# Fitting a nanobody to a WYL domain-containing protein

The target's only tryptophan lies on a β-strand, in a surface formed by strands, short loops and helical segments. The target was a WYL domain-containing protein from an Alphaproteobacteria bacterium, possibly just one domain of it, and the binder was a nanobody of 125 residues.

Target sequence: MAVANIHKALEEAIRTRRQVELRYMDDDGFRVFEPYVLHVLGGMHRVVSGVQVSHSQDKDMANSWGCLEVAQISEVKLREQTFRPHRGFSSFAVERYQHVTCAVDRS

Starting nanobody: QVQLQESGGGLVQAGGSLRLSCAASGRTIRNYDMGWFRQAPGKEREFVATIYGGIGITYYTDSVKGRFTISRDNAKNTVYLQMNSLKPDDTAVYYCAAVRSQGILGTSPDDYDYWGQGTQVTVSS

All structures and changes in binding described here were computed, and none was measured. Residues are numbered sequentially along each chain, without an antibody numbering scheme. Every substitution was in the nanobody's binding loops (CDR1, CDR2 and CDR3), and each mutant was built on and compared with the reference, the best design up to that point. The first reference was the starting nanobody, which could not be placed reliably on the target.

## Tyr52His/Tyr59His/Gln102Phe/Leu105Glu

The predicted verdict on Tyr52His/Tyr59His/Gln102Phe/Leu105Glu was improved binding, and this mutant became the reference. A defined interface appeared. In CDR2, His52 rested against target Leu41, while His59 only grazed target Gly42. In CDR3, Phe102 lay against target Trp65 and made backbone hydrogen bonds with target Trp65 and Tyr97.

Nanobody Glu105 leaned on target Leu41 and Gln98 and hydrogen-bonded to the backbone of target Gly42. A carboxylate can accept hydrogen bonds from a loop's exposed amides, which leucine's side chain cannot. Because the four substitutions arrived together, however, none could be given the credit.

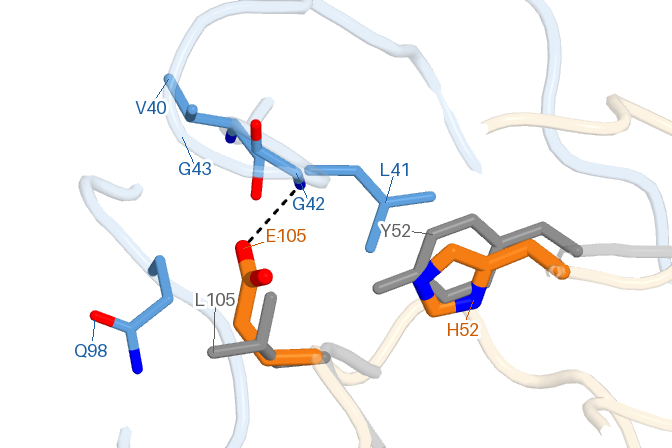
Leu105Glu and Tyr52His near target Leu41, Gly42 and Gln98, with old side chains in gray, new ones in orange and target residues in blue. The close-ups each come from a single predicted structure, whose polar contacts are dashed; some don't hold up in repeat predictions, and the text doesn't count them.

## Arg30Ser/His52Phe/Ile104Val/Glu105Pro

Given Arg30Ser/His52Phe/Ile104Val/Glu105Pro, the mutant was expected to fall far short of the reference in binding, and it had no dependable placement. In the reference, CDR1's Arg30 formed a salt bridge with target Asp58, and CDR3's Ile104 lay against target Arg96. Serine lacks the charge for that bridge, valine is shorter than isoleucine, and proline cannot reproduce Glu105's side-chain hydrogen bonding. Phenylalanine also removed the polar ring atoms beside target Leu41. Any of these could have contributed.

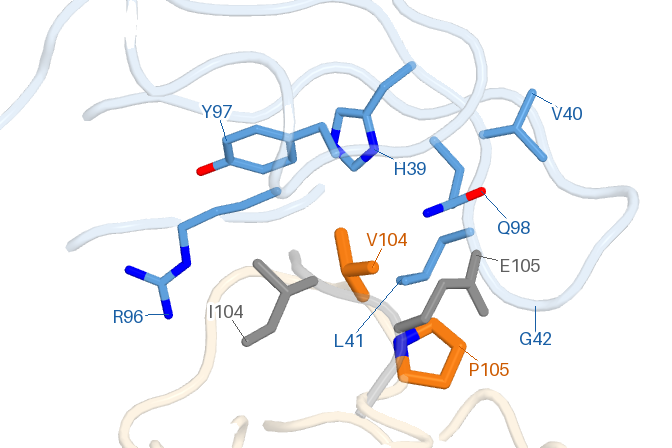
Glu105Pro and Ile104Val, laid onto the reference pose, near target Leu41, Gly42, Arg96 and Gln98.

## Glu105Phe

Glu105Phe was evaluated for its effect on binding, and the predicted call was strongly unfavorable. This substitution alone left the nanobody without a credible pose. Phenylalanine might seem a natural partner for target Leu41, but its ring is bulky and cannot hydrogen-bond to the backbone of target Gly42. The position probably needed glutamate's combination of a slim stem and a polar tip.

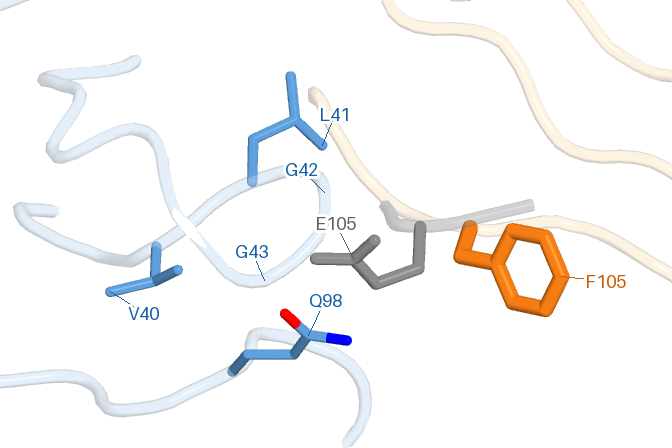
Glu105Phe beside target Leu41, Gly42, Gly43 and Gln98.

## Ile104Tyr

For Ile104Tyr, the computed verdict was improved binding, and the substitution was carried forward. Isoleucine had lain against target Arg96, whereas tyrosine reached target Tyr97 as well. A broad aromatic face suits both an arginine side chain and another ring, so the wider coverage plausibly explained the gain. Elsewhere, nanobody Asn31 came into contact with target Met61.

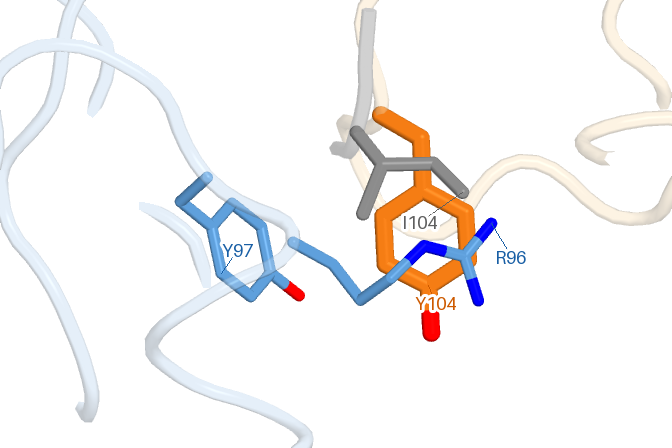
Ile104Tyr with target Arg96 and Tyr97.

## Gly54Asn/Gly103His

With Gly54Asn/Gly103His, the mutant was expected to bind less well than the reference, and it was set aside. Position 54 in CDR2 had no persistent target contact as either residue. In CDR3, Gly103 had skimmed target His39, Leu41, Ser49, Cys67 and Tyr97, and histidine settled more firmly against Leu41 and Cys67.

Nanobody Ile57 gained contact with target Glu69, but Asn31 left target Met61 and Glu105 left target Leu41. Those losses may have outweighed the gains, although the responsible substitution could not be identified.

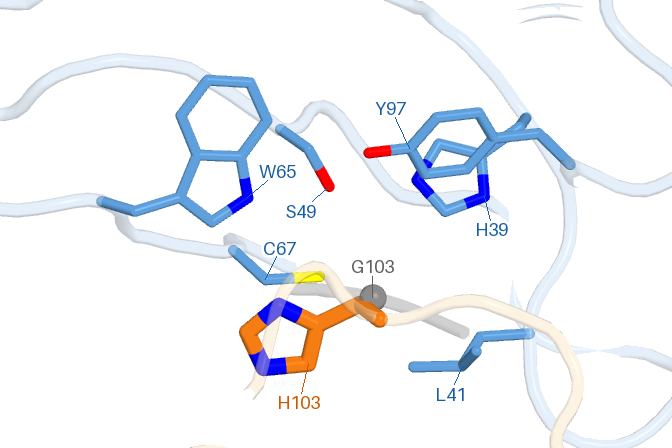
Gly103His among target His39, Leu41, Ser49, Trp65, Cys67 and Tyr97.

## Arg30Phe/Glu105Phe

When Arg30Phe/Glu105Phe was assessed, the binding prediction was strongly unfavorable, and no reliable pose emerged. The phenylalanines could supply neither the salt bridge to target Asp58 nor the hydrogen bond to target Gly42. Since Glu105Phe had already been damaging alone, this mutant revealed little about Arg30 itself.

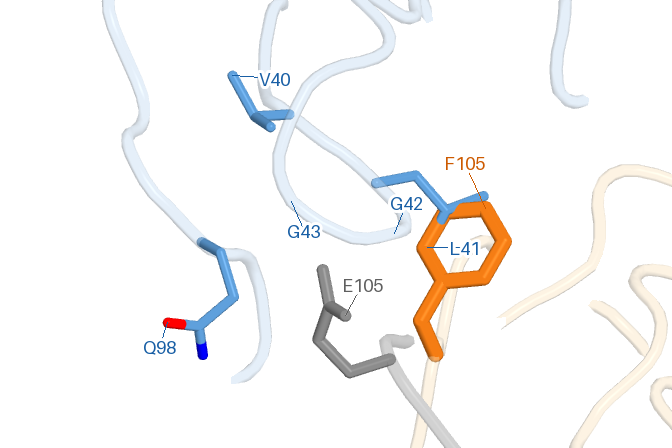
Glu105Phe, laid onto the reference pose, near target Leu41, Gly42 and Gln98.

## Gly56Asn/Gly103His

The modelled verdict on Gly56Asn/Gly103His was improved binding, making this the new reference. CDR2 position 56 had no lasting target contact before or after. His103 replaced glycine's glancing contacts with packing against target Leu41, Gly66 and Cys67. Nanobody Glu105 kept its hold on target Leu41 and added a hydrogen bond to the backbone of target Gly43, though Asn31 again left target Met61.

Gly103His had now appeared in mutants with opposite outcomes, so its companion evidently mattered. Glycine permits backbone angles that most residues resist, and perhaps CDR2 needed that freedom more at 54 than at 56.

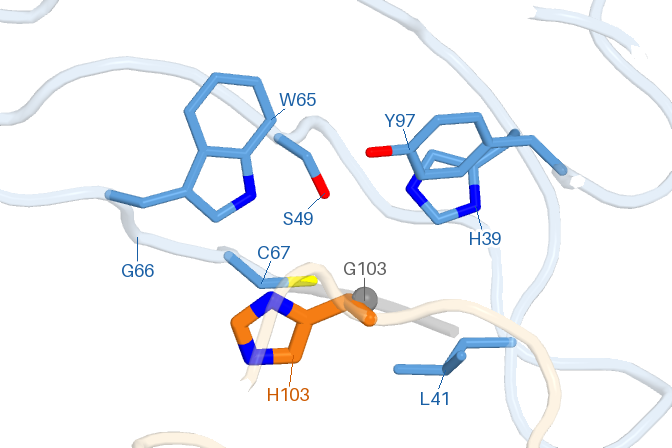
Gly103His near target Leu41, Trp65, Gly66 and Cys67.

## His52Gly/Ile55Ala/Phe102Gln/Glu105Leu

Given His52Gly/Ile55Ala/Phe102Gln/Glu105Leu, binding was expected to fall far below that of the reference, and the pose became uncertain. Glycine and alanine stripped away most of the bulk that His52 had placed against target Leu41 and that Ile55 had placed against target Cys67 and Leu68. The CDR3 substitutions restored the starting residues, removing the ring beside target Trp65 and the carboxylate at target Gly42 and Gly43. The loss could not be assigned to any one change.

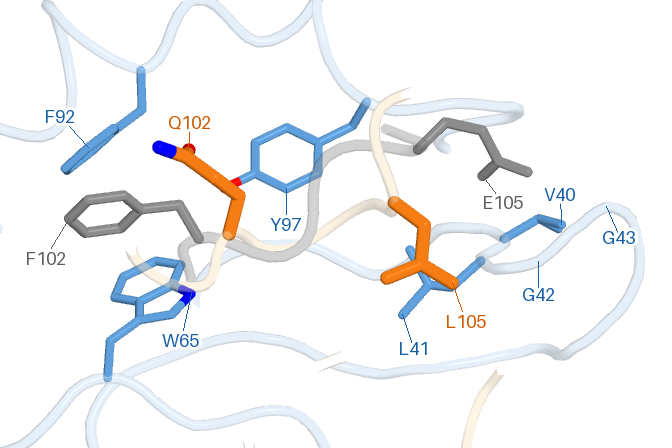
Glu105Leu and Phe102Gln, laid onto the reference pose, near target Leu41, Gly42, Trp65 and Tyr97.

## His59Thr/Asp110Leu

His59Thr/Asp110Leu was evaluated for binding, and the computed call was favorable, so both substitutions were kept. His59 had by then rested against target Gly42, which threonine merely brushed. CDR3 position 110 only grazed target Arg96, whether as aspartate or leucine, and nanobody Glu105 lost its hydrogen bond to target Gly43. These contacts did not explain the improvement.

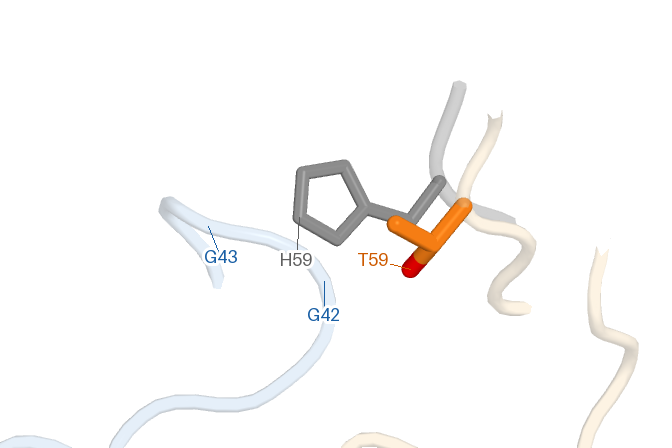
His59Thr beside target Gly42 and Gly43.

## His52Met

The predicted verdict on His52Met was greatly reduced binding. Histidine had sat against target Leu41, and with methionine the nanobody could no longer be placed with confidence. Methionine is ordinarily a good neighbor for leucine, so hydrophobicity was apparently not enough. Histidine's compact, rigid, polar ring may have fitted the space or supported CDR2 in a way that a flexible chain could not.

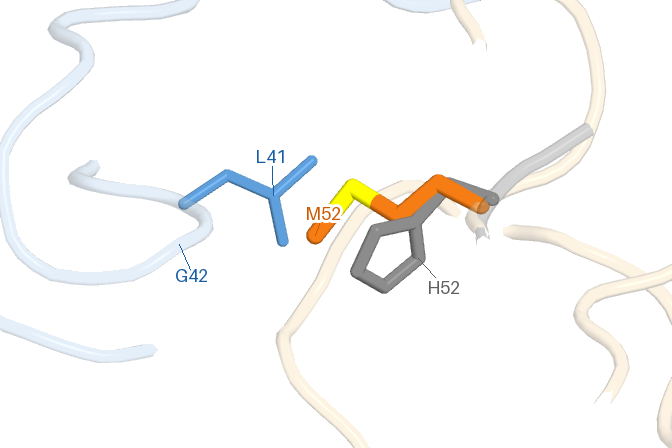
His52Met, laid onto the reference pose, beside target Leu41 and Gly42.

## Arg30Ser/His52Gly/Tyr104Gly/Glu105Pro

Carrying Arg30Ser/His52Gly/Tyr104Gly/Glu105Pro, the mutant was expected to trail the reference badly in binding, and it lacked a trustworthy pose. The substitutions removed side chains that had engaged target Asp58, Leu41, Arg96, Tyr97 and Gly42. All three binding loops were affected, so the result said little about individual positions.

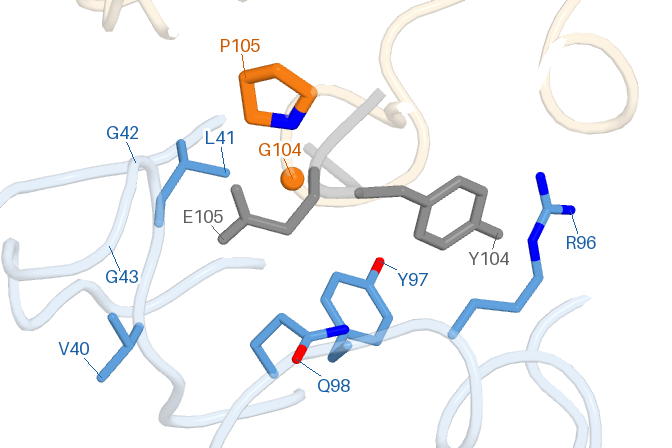
Glu105Pro and Tyr104Gly, laid onto the reference pose, near target Leu41, Gly42, Arg96 and Tyr97.

## Ile57Pro/Thr59Ile

Ile57Pro/Thr59Ile was assessed, and the predicted effect on binding was strongly unfavorable, with no convincing placement. In CDR2, Ile57 had nestled against target Leu41, His45 and Glu69, while Thr59 had only brushed target Gly42. Proline has less reach and constrains the backbone, making it the likelier culprit, though the added bulk at 59 could not be excluded.

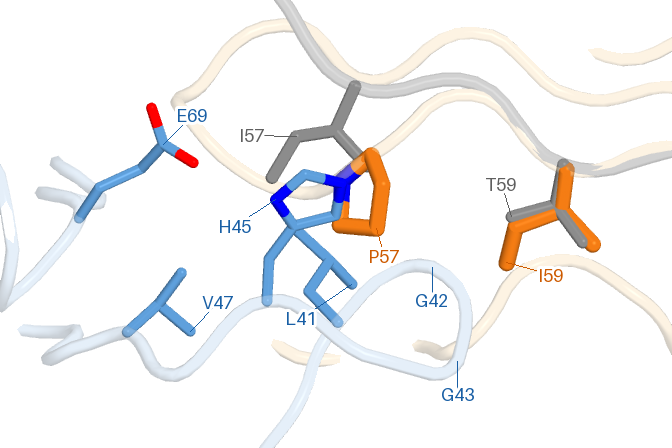
Ile57Pro and Thr59Ile, laid onto the reference pose, near target Leu41, Gly42, His45 and Glu69.

## Phe102Leu/His103Gly/Tyr104Val/Glu105Pro

For Phe102Leu/His103Gly/Tyr104Val/Glu105Pro, the computed verdict was greatly reduced binding, again without a secure pose. In the reference, these consecutive CDR3 residues had covered the target from Trp65, Gly66 and Cys67 across Leu41 and Gly42 to Arg96, Tyr97 and Gln98. Losing three rings and a carboxylate probably dismantled the center of the interface.

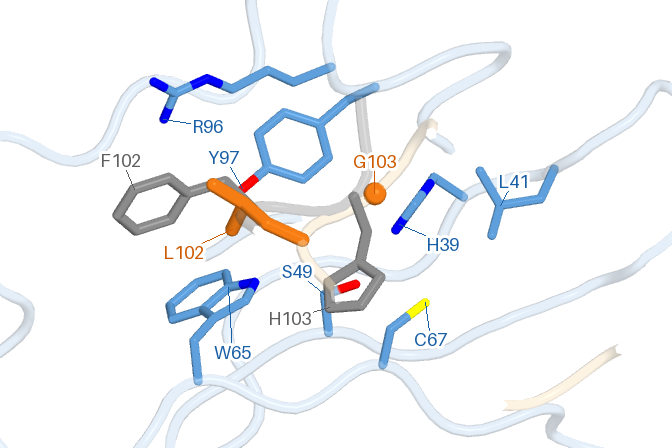
His103Gly and Phe102Leu near target Leu41, Trp65, Cys67 and Tyr97.

## Ile57Leu/Phe102Leu

Given Ile57Leu/Phe102Leu, the mutant was expected to bind far less well than the reference. It still had a pose, but a shifted one. Leu57 kept target Leu41 and His45 and exchanged Glu69 for Gly42. Leu102 only skimmed target Trp65 and lacked Phe102's backbone hydrogen bonds to target Trp65 and Tyr97, suggesting that a side chain can help position the backbone for bonding.

Nanobody Arg30 lost its salt bridge to target Asp58, and His103 left target Leu41 and Gly66. A new salt bridge from nanobody Arg27 to target Asp60 did not compensate, nor did hydrogen bonds from Asn31 to target Asp58 and from the Gly54 backbone to target Tyr24.

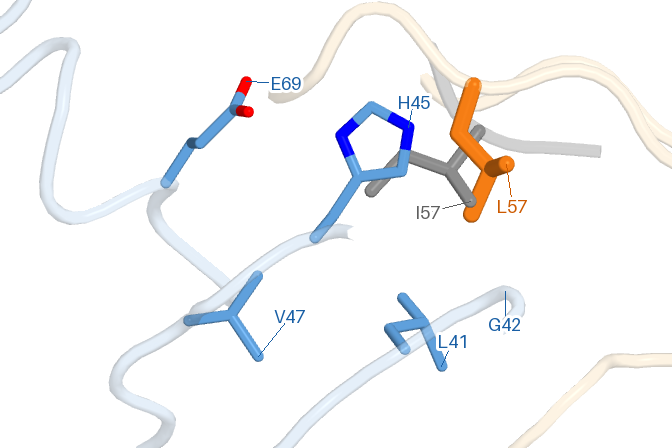
Ile57Leu among target Leu41, Gly42, His45, Val47 and Glu69.

## His52Met/Ile55Val

His52Met/Ile55Val was evaluated, and the modelled call on binding was strongly unfavorable, with no reliable placement. Ile55 had lain along target Cys67, Leu68 and Glu69, and valine offers one carbon fewer. However, His52Met beside target Leu41 had been enough to cause such a loss alone, so the cost of valine remained unknown.

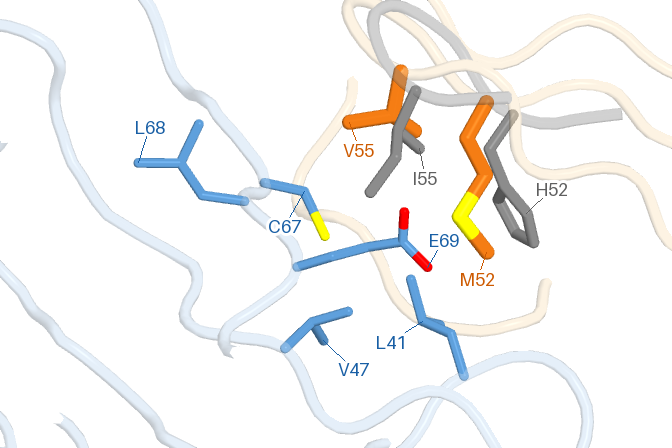
Ile55Val and His52Met near target Leu41, Cys67, Leu68 and Glu69.

## Ser101His/Leu110Gly

The predicted verdict on Ser101His/Leu110Gly was greatly reduced binding. CDR3 position 101 only grazed target Trp65 as either residue, while Gly110 replaced leucine's faint contact with a backbone hydrogen bond to target Arg96. Nanobody Phe102 gained contact with target Gly88 and Phe89, and His103 with target Trp65.

However, Phe102 lost its backbone hydrogen bond to target Trp65, and Ile55 withdrew from target Leu68 and Glu69. Changes at the edge had apparently disturbed more valuable contacts at the center.

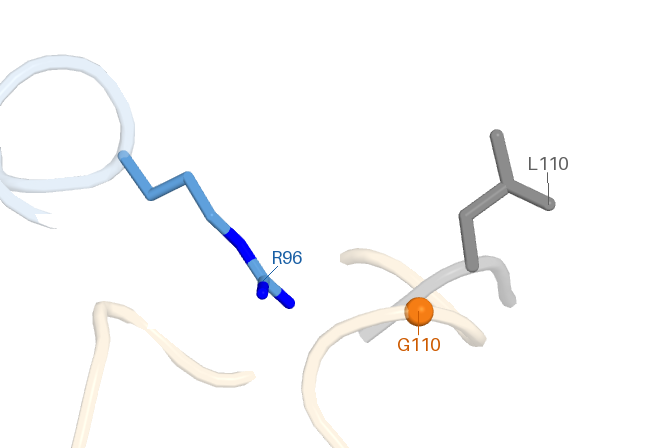
Leu110Gly beside target Arg96.

## The final design

The best design was the reference established by His59Thr/Asp110Leu. Relative to the start, it carried Tyr52His/Gly56Asn/Tyr59Thr/Gln102Phe/Gly103His/Ile104Tyr/Leu105Glu/Asp110Leu. It was predicted to bind far better than the starting nanobody, although confidence in its interface was only moderate.

Final nanobody: QVQLQESGGGLVQAGGSLRLSCAASGRTIRNYDMGWFRQAPGKEREFVATIHGGINITTYTDSVKGRFTISRDNAKNTVYLQMNSLKPDDTAVYYCAAVRSFHYEGTSPLDYDYWGQGTQVTVSS

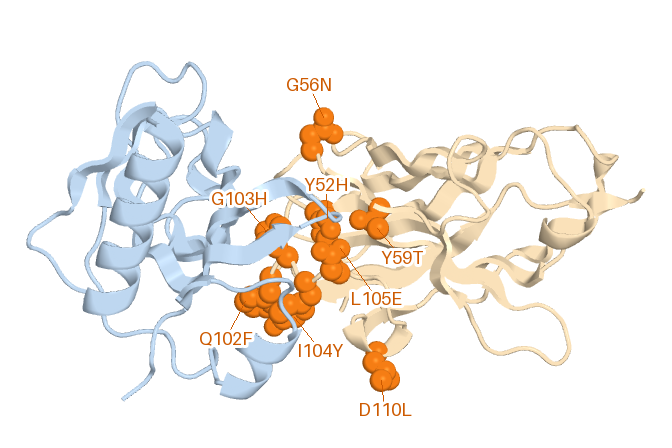
The whole final complex, with the target in pale blue, the nanobody in pale orange and side chains that differ from the start as orange spheres.

## What this target wants from a binder

The predictions favored a binder that surrounded target Leu41, here with His52, Ile57, His103 and Glu105. The clearest evidence came from single substitutions. These supported histidine over methionine at 52, tyrosine over isoleucine at 104 against target Arg96 and Tyr97, and glutamate over phenylalanine at 105, where it bonded to the backbone of target Gly42.

Less directly, the predictions favored an aromatic ring at 102 against target Trp65, with the backbone bonded to target Trp65 and Tyr97, and histidine at 103 over target Gly66 and Cys67. Branched hydrophobic side chains at 55 and 57 covered target Cys67 to Glu69 and His45. At the rim of the final model, nanobody Arg30 and Asp111 formed salt bridges with target Asp58 and Arg96, respectively, and Asn31 rested against target Met61.

The predictions argued against swapping the polar residues at 52 and 105 for hydrophobic ones, shrinking the CDR3 rings, or introducing proline at contact positions, although the last two were tested only in combinations. New contacts were not expected to help when they came at the expense of those around target Leu41 and Trp65.